# Shaping a minibinder for a DUF4325 domain-containing protein

How can one small protein cover a greasy patch while satisfying the polar groups around it? This site on a DUF4325 domain-containing protein from candidate phyla bacteria combines nonpolar helical side chains, a serine-rich loop and charged arginines.

Target sequence: MTIYIVKFGSVLTSRQAGKEAYAAFLPTMKTAAPDEEVLVDFDGISSFSPSWGDEFLTPLQNMFGDRLTLKNVSNPSVALTIATLGRINGIEFKTS

Starting 87-residue minibinder: MSRKAKKLVKKLGRKFLKAFRKTFGVKSDEKAERLAGKAFEKYLALLFDEEDLEKAAETFPDDEELEDMVVKVLIHQFEWEDKGLLN

Structure prediction before any mutation:
Amino acid sequence: MTIYIVKFGSVLTSRQAGKEAYAAFLPTMKTAAPDEEVLVDFDGISSFSPSWGDEFLTPLQNMFGDRLTLKNVSNPSVALTIATLGRINGIEFKTS
Amino acid sequence: MSRKAKKLVKKLGRKFLKAFRKTFGVKSDEKAERLAGKAFEKYLALLFDEEDLEKAAETFPDDEELEDMVVKVLIHQFEWEDKGLLN
């Protein structure tokens, strides 16, 4: 399963929007097979905030654990978000 | 907002202004400092809401590496959106 996060927009900075995106995507996430790998692809993102990420990536990591991989994470705001959430929540996101 | 979070925001503001002056070659200029202050408030609020600032202040109040990453993002945002205001 690959999640193209740009489907939610290229500027992802509102906590409320992140919460709504997770809730809207949750039924799709539940269709993943028990051992299916999940990729989040950040291609096309211009801005990505820790508040949006905390409502989407944090619960996604809790659901999938080591099956979750973040791809195309070179954008400075994406890198900042990964670092911030890792420190706040004690998570080490897997990246490629 | 808590005292710890306000302290973190003030520290980030000082780091941002220092980086702003270095990056854009601006020294002791009240207009540029007002622009920097407005940009800092605007772009910090886009990255972090109050809940995020509270968590950050509690979890890593003196994480210089993360603070420098924040400042780098804010400087990049100003460069892309507002650099022309310095002319």

All structures and binding effects here are predicted by computation, not measured. Each mutant is made from and compared with the current lead, initially the starting design. Residues belong to the binder unless marked as the target's.

## 1. L46E and V70L

In the computational model, do L46E and V70L tighten or loosen the complex?

Result: Neither, so both are set aside. Glu46, like leucine, only grazes target Thr13 and Ser49, while Leu70 takes over valine's nonpolar contact with target Leu80.

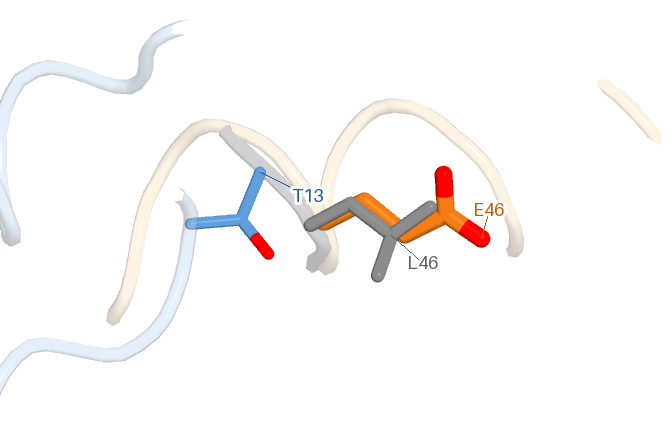
L46E beside target Thr13, with the old side chain gray, the new one orange and target residues blue. Dashes in these pictures mark polar contacts in a single prediction; the text goes by what most predictions agree on, which may be fewer bonds.

## 2. T59V and V73A

Would the T59V/V73A mutant be a stronger or weaker candidate?

Result: Far stronger, by prediction, and it becomes the current lead. Thr59 hardly reaches target Arg87 and Ile88; Val59 rests against both, its backbone hydrogen-bonding to the arginine. Ala73 keeps valine's contact with target Pro76 but gives up target Ser77 and Leu80. A smaller side chain may let binder helix 4 settle better, though either substitution could be responsible.

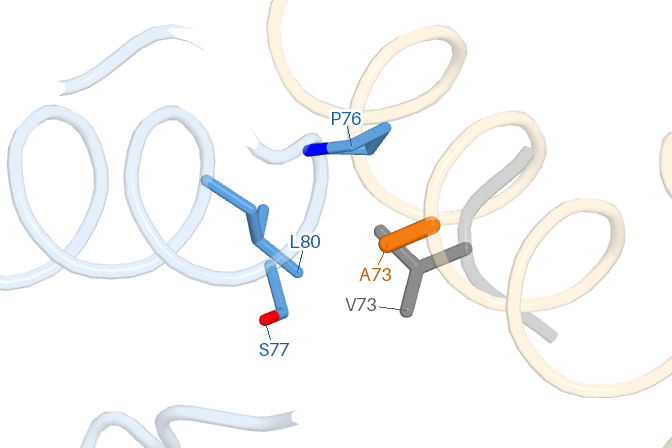
V73A beside target Pro76, Ser77 and Leu80.

## 3. H76N

Is the H76N mutant a stronger or weaker binder than the current lead?

Result: It is predicted to be about on par, and His76 stays. Both side chains lie against target Pro76, suggesting that this contact needs no ring.

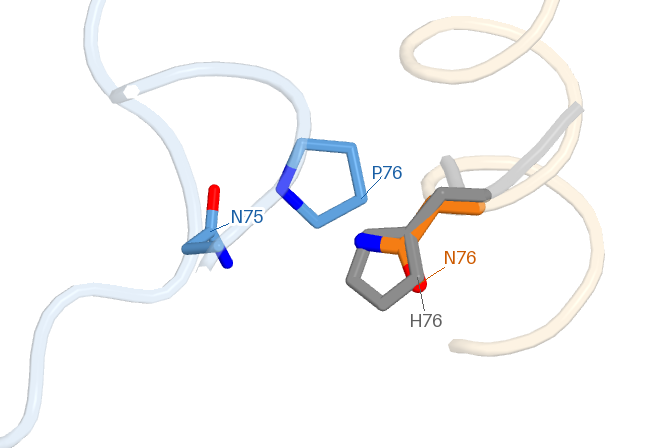
H76N near target Asn75 and Pro76.

## 4. L46N and Q77H

If the L46N/Q77H mutant were made, would it lose grip?

Result: Yes, its grip is expected to loosen, so it is dropped. The Gln77 amide hydrogen-bonds to target Ser47 and the backbone of target Ser46; the more rigid histidine makes neither bond. Asn46 also loses leucine's packing against target Thr13, so the cost may be shared.

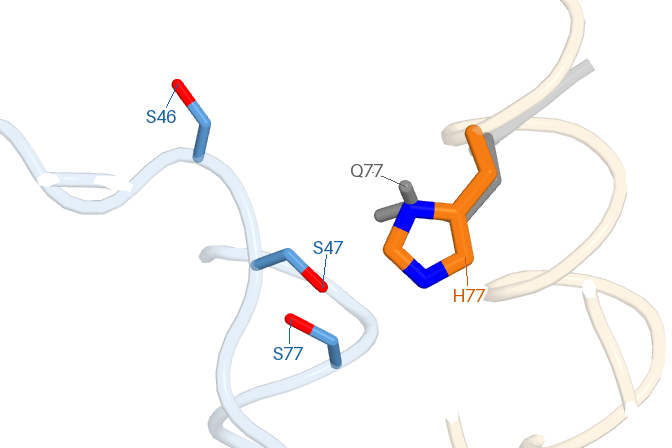
Q77H with target Ser46, Ser47 and Ser77.

## 5. L46Y and V59Q

Do L46Y and V59Q tighten or loosen the modelled complex?

Result: Neither, and the current lead stands. Tyr46 meets target Thr13 as leucine does. Gln59 loses valine's contacts with target Arg87 and Ile88, but Phe60 picks up both partners, perhaps compensating.

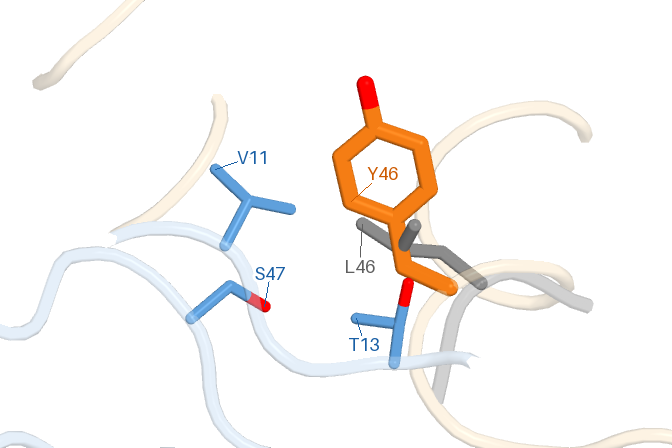
L46Y near target Val11, Thr13 and Ser47.

## 6. A56M

Would A56M make a stronger or weaker candidate?

Result: It seems equivalent in the model, so Ala56 remains. Alanine skims target Ile88 and methionine skims target Thr84, so the longer chain adds little packing.

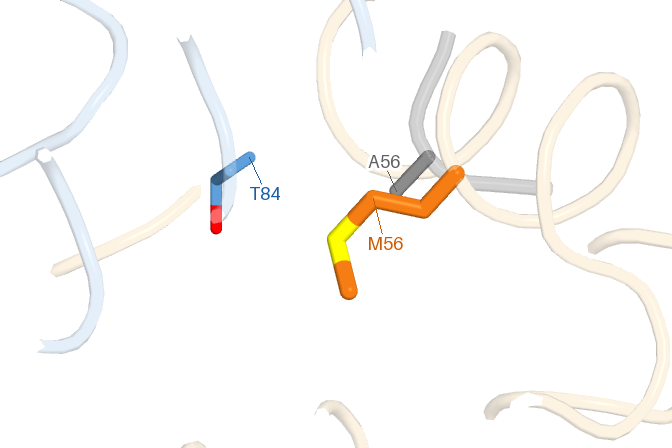
A56M beside target Thr84.

## 7. A73E

Does the A73E mutant bind more strongly or weakly than the current lead?

Result: Far more weakly, by prediction, and it is discarded. Ala73 sits against target Pro76, whereas Glu73 meets target Ser77 and Leu80, and the binder shifts position. A larger, charged group probably fits poorly against this partly nonpolar surface.

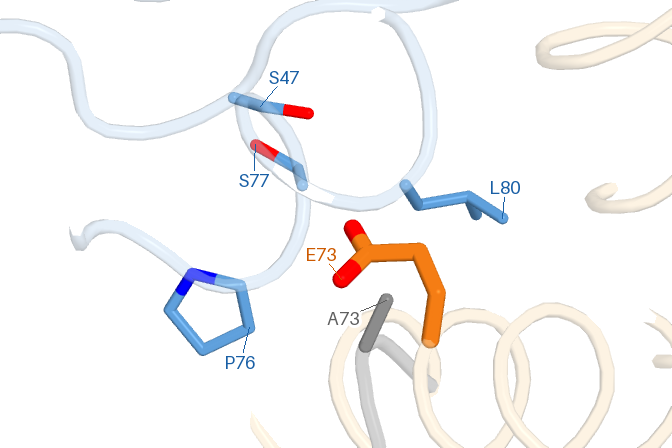
A73E among target Pro76, Ser77 and Leu80.

## 8. D49A and W80V

Would a mutant carrying D49A and W80V lose grip?

Result: No, its predicted grip tightens, and both are carried forward. Asp49's salt bridge to target Arg15 gives way to alanine's faint contact with target Ser51. Neither Trp80 nor Val80 steadily touches the target. Elsewhere, Leu47 gains contact with target Ser77, and Phe60 with target Arg87, but the contacts do not clearly explain the gain.

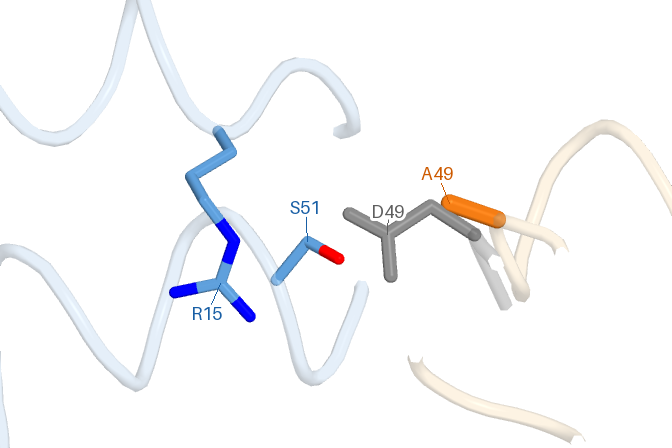
D49A near target Arg15 and Ser51.

## 9. F60S and Q77T

In the model, do F60S and Q77T tighten or loosen the complex?

Result: They loosen it greatly and are dropped. In the current lead, Phe60 lies against target Arg87 and Ile88, and Gln77 hydrogen-bonds to target Ser47. Shorter side chains plausibly forfeit both footholds, but the mutant cannot be placed reliably, so its contacts are unknown.

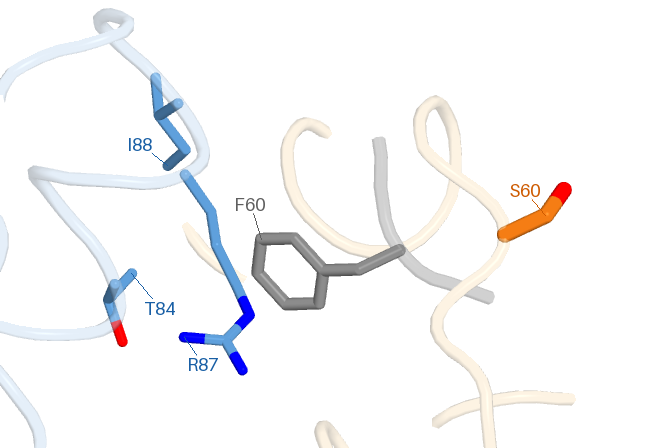
F60S, overlaid on the earlier design's pose, with target Thr84, Arg87 and Ile88.

## 10. H76W and Q77L

Would the H76W/Q77L mutant be a stronger or weaker candidate?

Result: Weaker, the model suggests, so neither is kept. Trp76 adds target Ser46 and Asn75 to histidine's contact with target Pro76. Leucine's side chain, however, cannot make Gln77's hydrogen bond to target Ser47, a loss that may outweigh the extra packing.

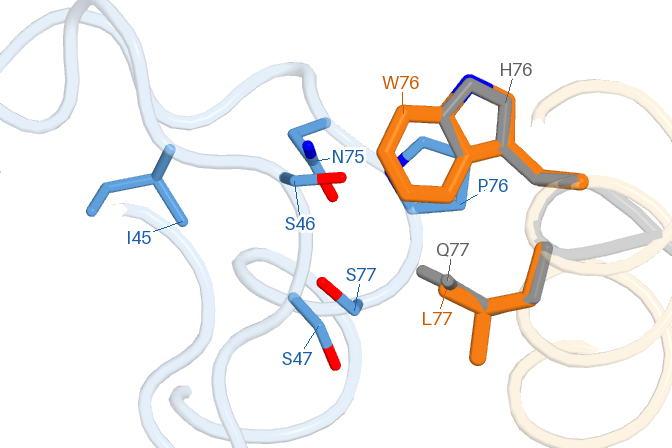
H76W and Q77L with target Ser46, Ser47, Asn75 and Pro76.

## 11. E81H

Is the E81H mutant a stronger or weaker binder than the current lead?

Result: Stronger, as computed, and it takes the lead. Glu81 has no lasting target contact, while His81 hydrogen-bonds to target Ser47, against which Gln77 now packs too. This uncharged loop may suit a ring better than a carboxylate.

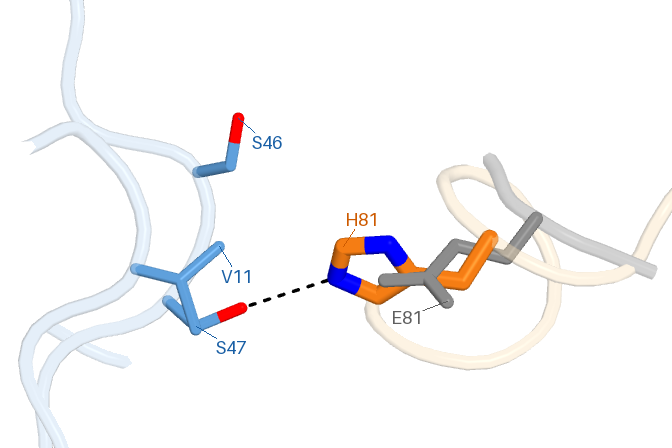
E81H beside target Val11, Ser46 and Ser47.

## 12. F60A and A73V

If F60A and A73V were introduced, would the binder lose grip?

Result: Yes, its predicted grip loosens sharply, and both are discarded. Ala60 retains phenylalanine's contact with target Arg87 but loses target Ile88. Ala73 by now touches target Pro76, Ser77 and Leu80, so valine adds bulk without new partners. Lost packing, crowding or both could be responsible.

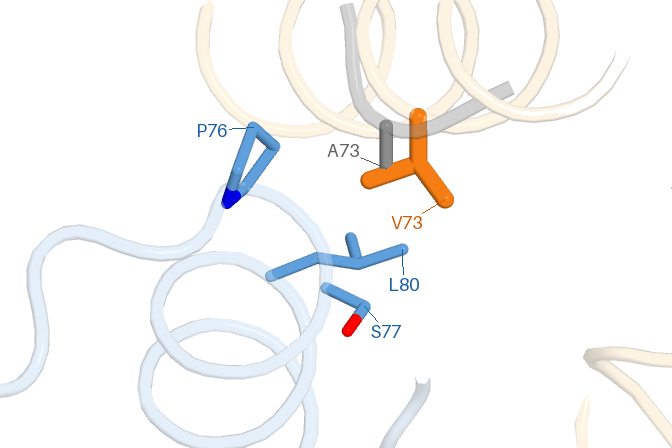
A73V against target Pro76, Ser77 and Leu80.

## 13. L66Y

Does L66Y tighten or loosen the modelled complex?

Result: It tightens the complex and joins the current lead. Leu66 touches target Ala83 and Arg87; Tyr66 instead lies against target Leu80 and Thr84 and hydrogen-bonds to the threonine. A ring tipped with a hydroxyl appears to match this mixed surface.

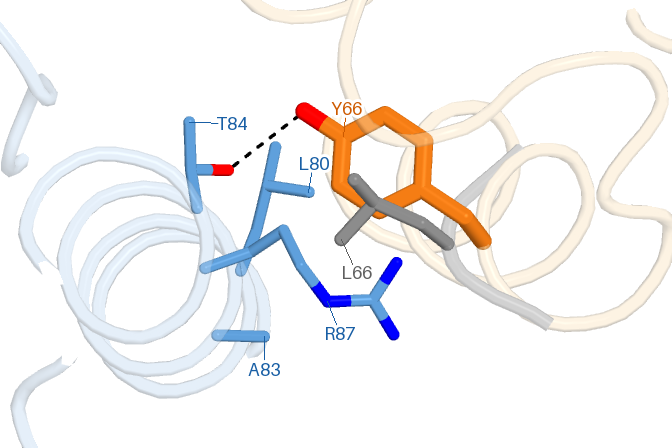
L66Y with target Leu80, Ala83, Thr84 and Arg87.

## 14. L47I

Would L47I give a stronger or weaker candidate?

Result: Neither; predicted binding seems equivalent, and Leu47 stays. The equally greasy isoleucine trades packing against target Ser77 for glancing contacts, including target Pro50 and Leu80.

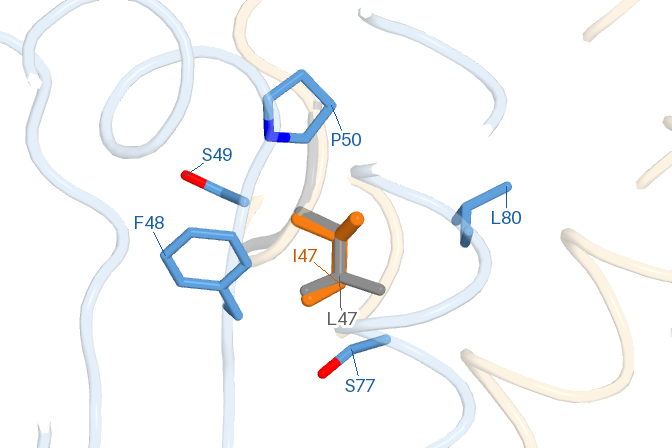
L47I near target Pro50, Ser77 and Leu80.

## 15. A73Y

Does A73Y make a stronger or weaker binder than the current lead?

Result: Far weaker in the prediction, so Ala73 remains. Tyrosine adds target Ser77 to alanine's contacts with target Pro76 and Leu80, but Gln77 loses its hydrogen bond to the backbone of target Ser46. The bulky ring probably keeps helix 4 from seating closely.

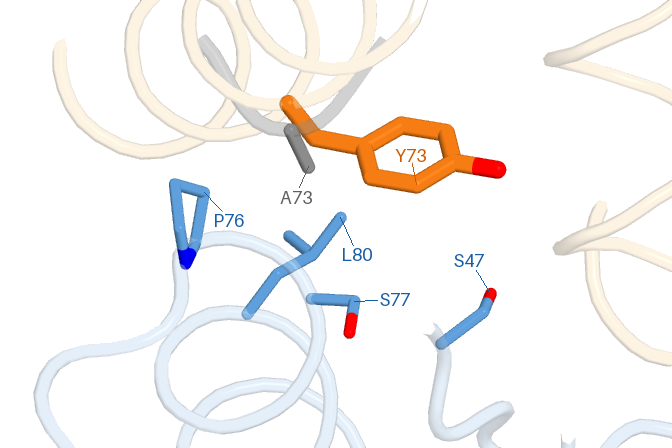
A73Y among target Ser47, Pro76, Ser77 and Leu80.

## 16. D52A and H81F

Would the D52A/H81F mutant lose grip?

Result: No, its computed grip stays about the same, and the current lead is retained. Ala52 gives up aspartate's salt bridge to target Arg15 and hydrogen bond to target Ser51. Phe81 swaps histidine's bond to target Ser47 for packing against target Val11 and Ser46, which may offset the polar losses.

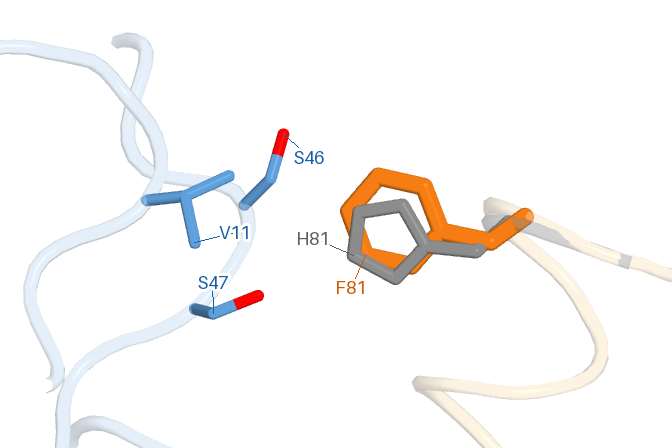
H81F beside target Val11, Ser46 and Ser47.

## 17. F48Y

In the model, does F48Y tighten or loosen the complex?

Result: Neither, so the binder keeps Phe48. Both rings rest against target Leu80, and the hydroxyl brings no evident benefit.

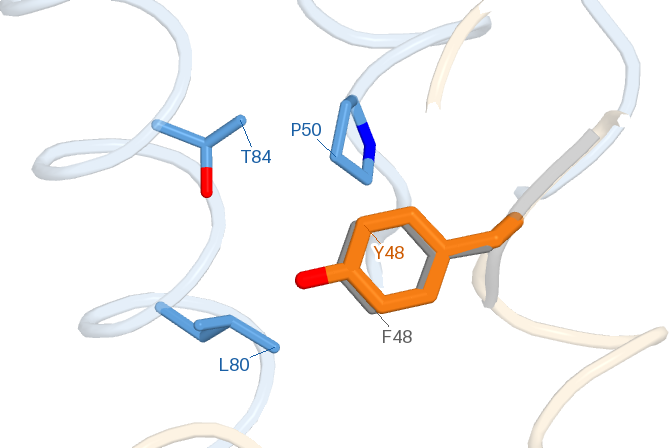
F48Y near target Pro50, Leu80 and Thr84.

## What does this target want from a binder?

The best design is mutant 13, which carries D49A, T59V, L66Y, V73A, W80V and E81H. It is predicted to bind far better than the start, with a confidently modelled interface.

Final sequence: MSRKAKKLVKKLGRKFLKAFRKTFGVKSDEKAERLAGKAFEKYLALLFAEEDLEKAAEVFPDDEEYEDMVVKALIHQFEVHDKGLLN

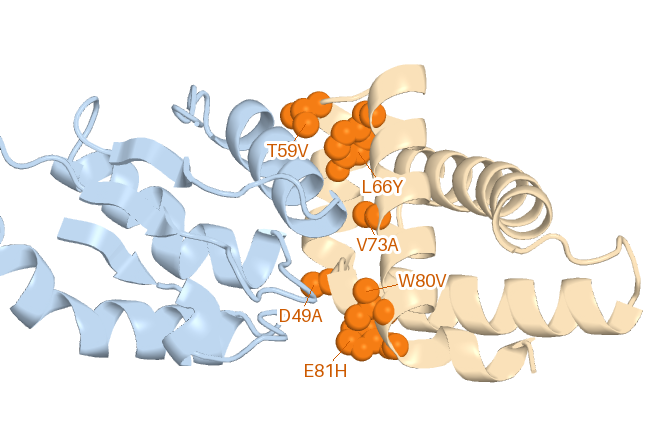
The final complex, with the target pale blue, the binder pale orange and side chains that differ from the start as orange spheres.

The predictions favor a closely seated helix 4, with small Ala73 facing target Pro76 and Leu80. Along that target helix, Met69 and Val70 supply nonpolar packing, while Tyr66 adds a ring and a hydrogen bond to target Thr84. Val59 and aromatic Phe60 cover target Arg87. At the target's Ser46 and Ser47 loop, the model prefers the Gln77 amide and His81, though phenylalanine may also serve at 81.

Above all, the predictions argue against bulk or negative charge at position 73. Shrinking Phe60 or replacing Gln77 also looks costly, although those changes appear only in double mutants. The substitutions tried at 47, 48 and 56 matter little, and the salt bridges from Asp49 and Asp52 to target Arg15 seem dispensable in the pairings tested.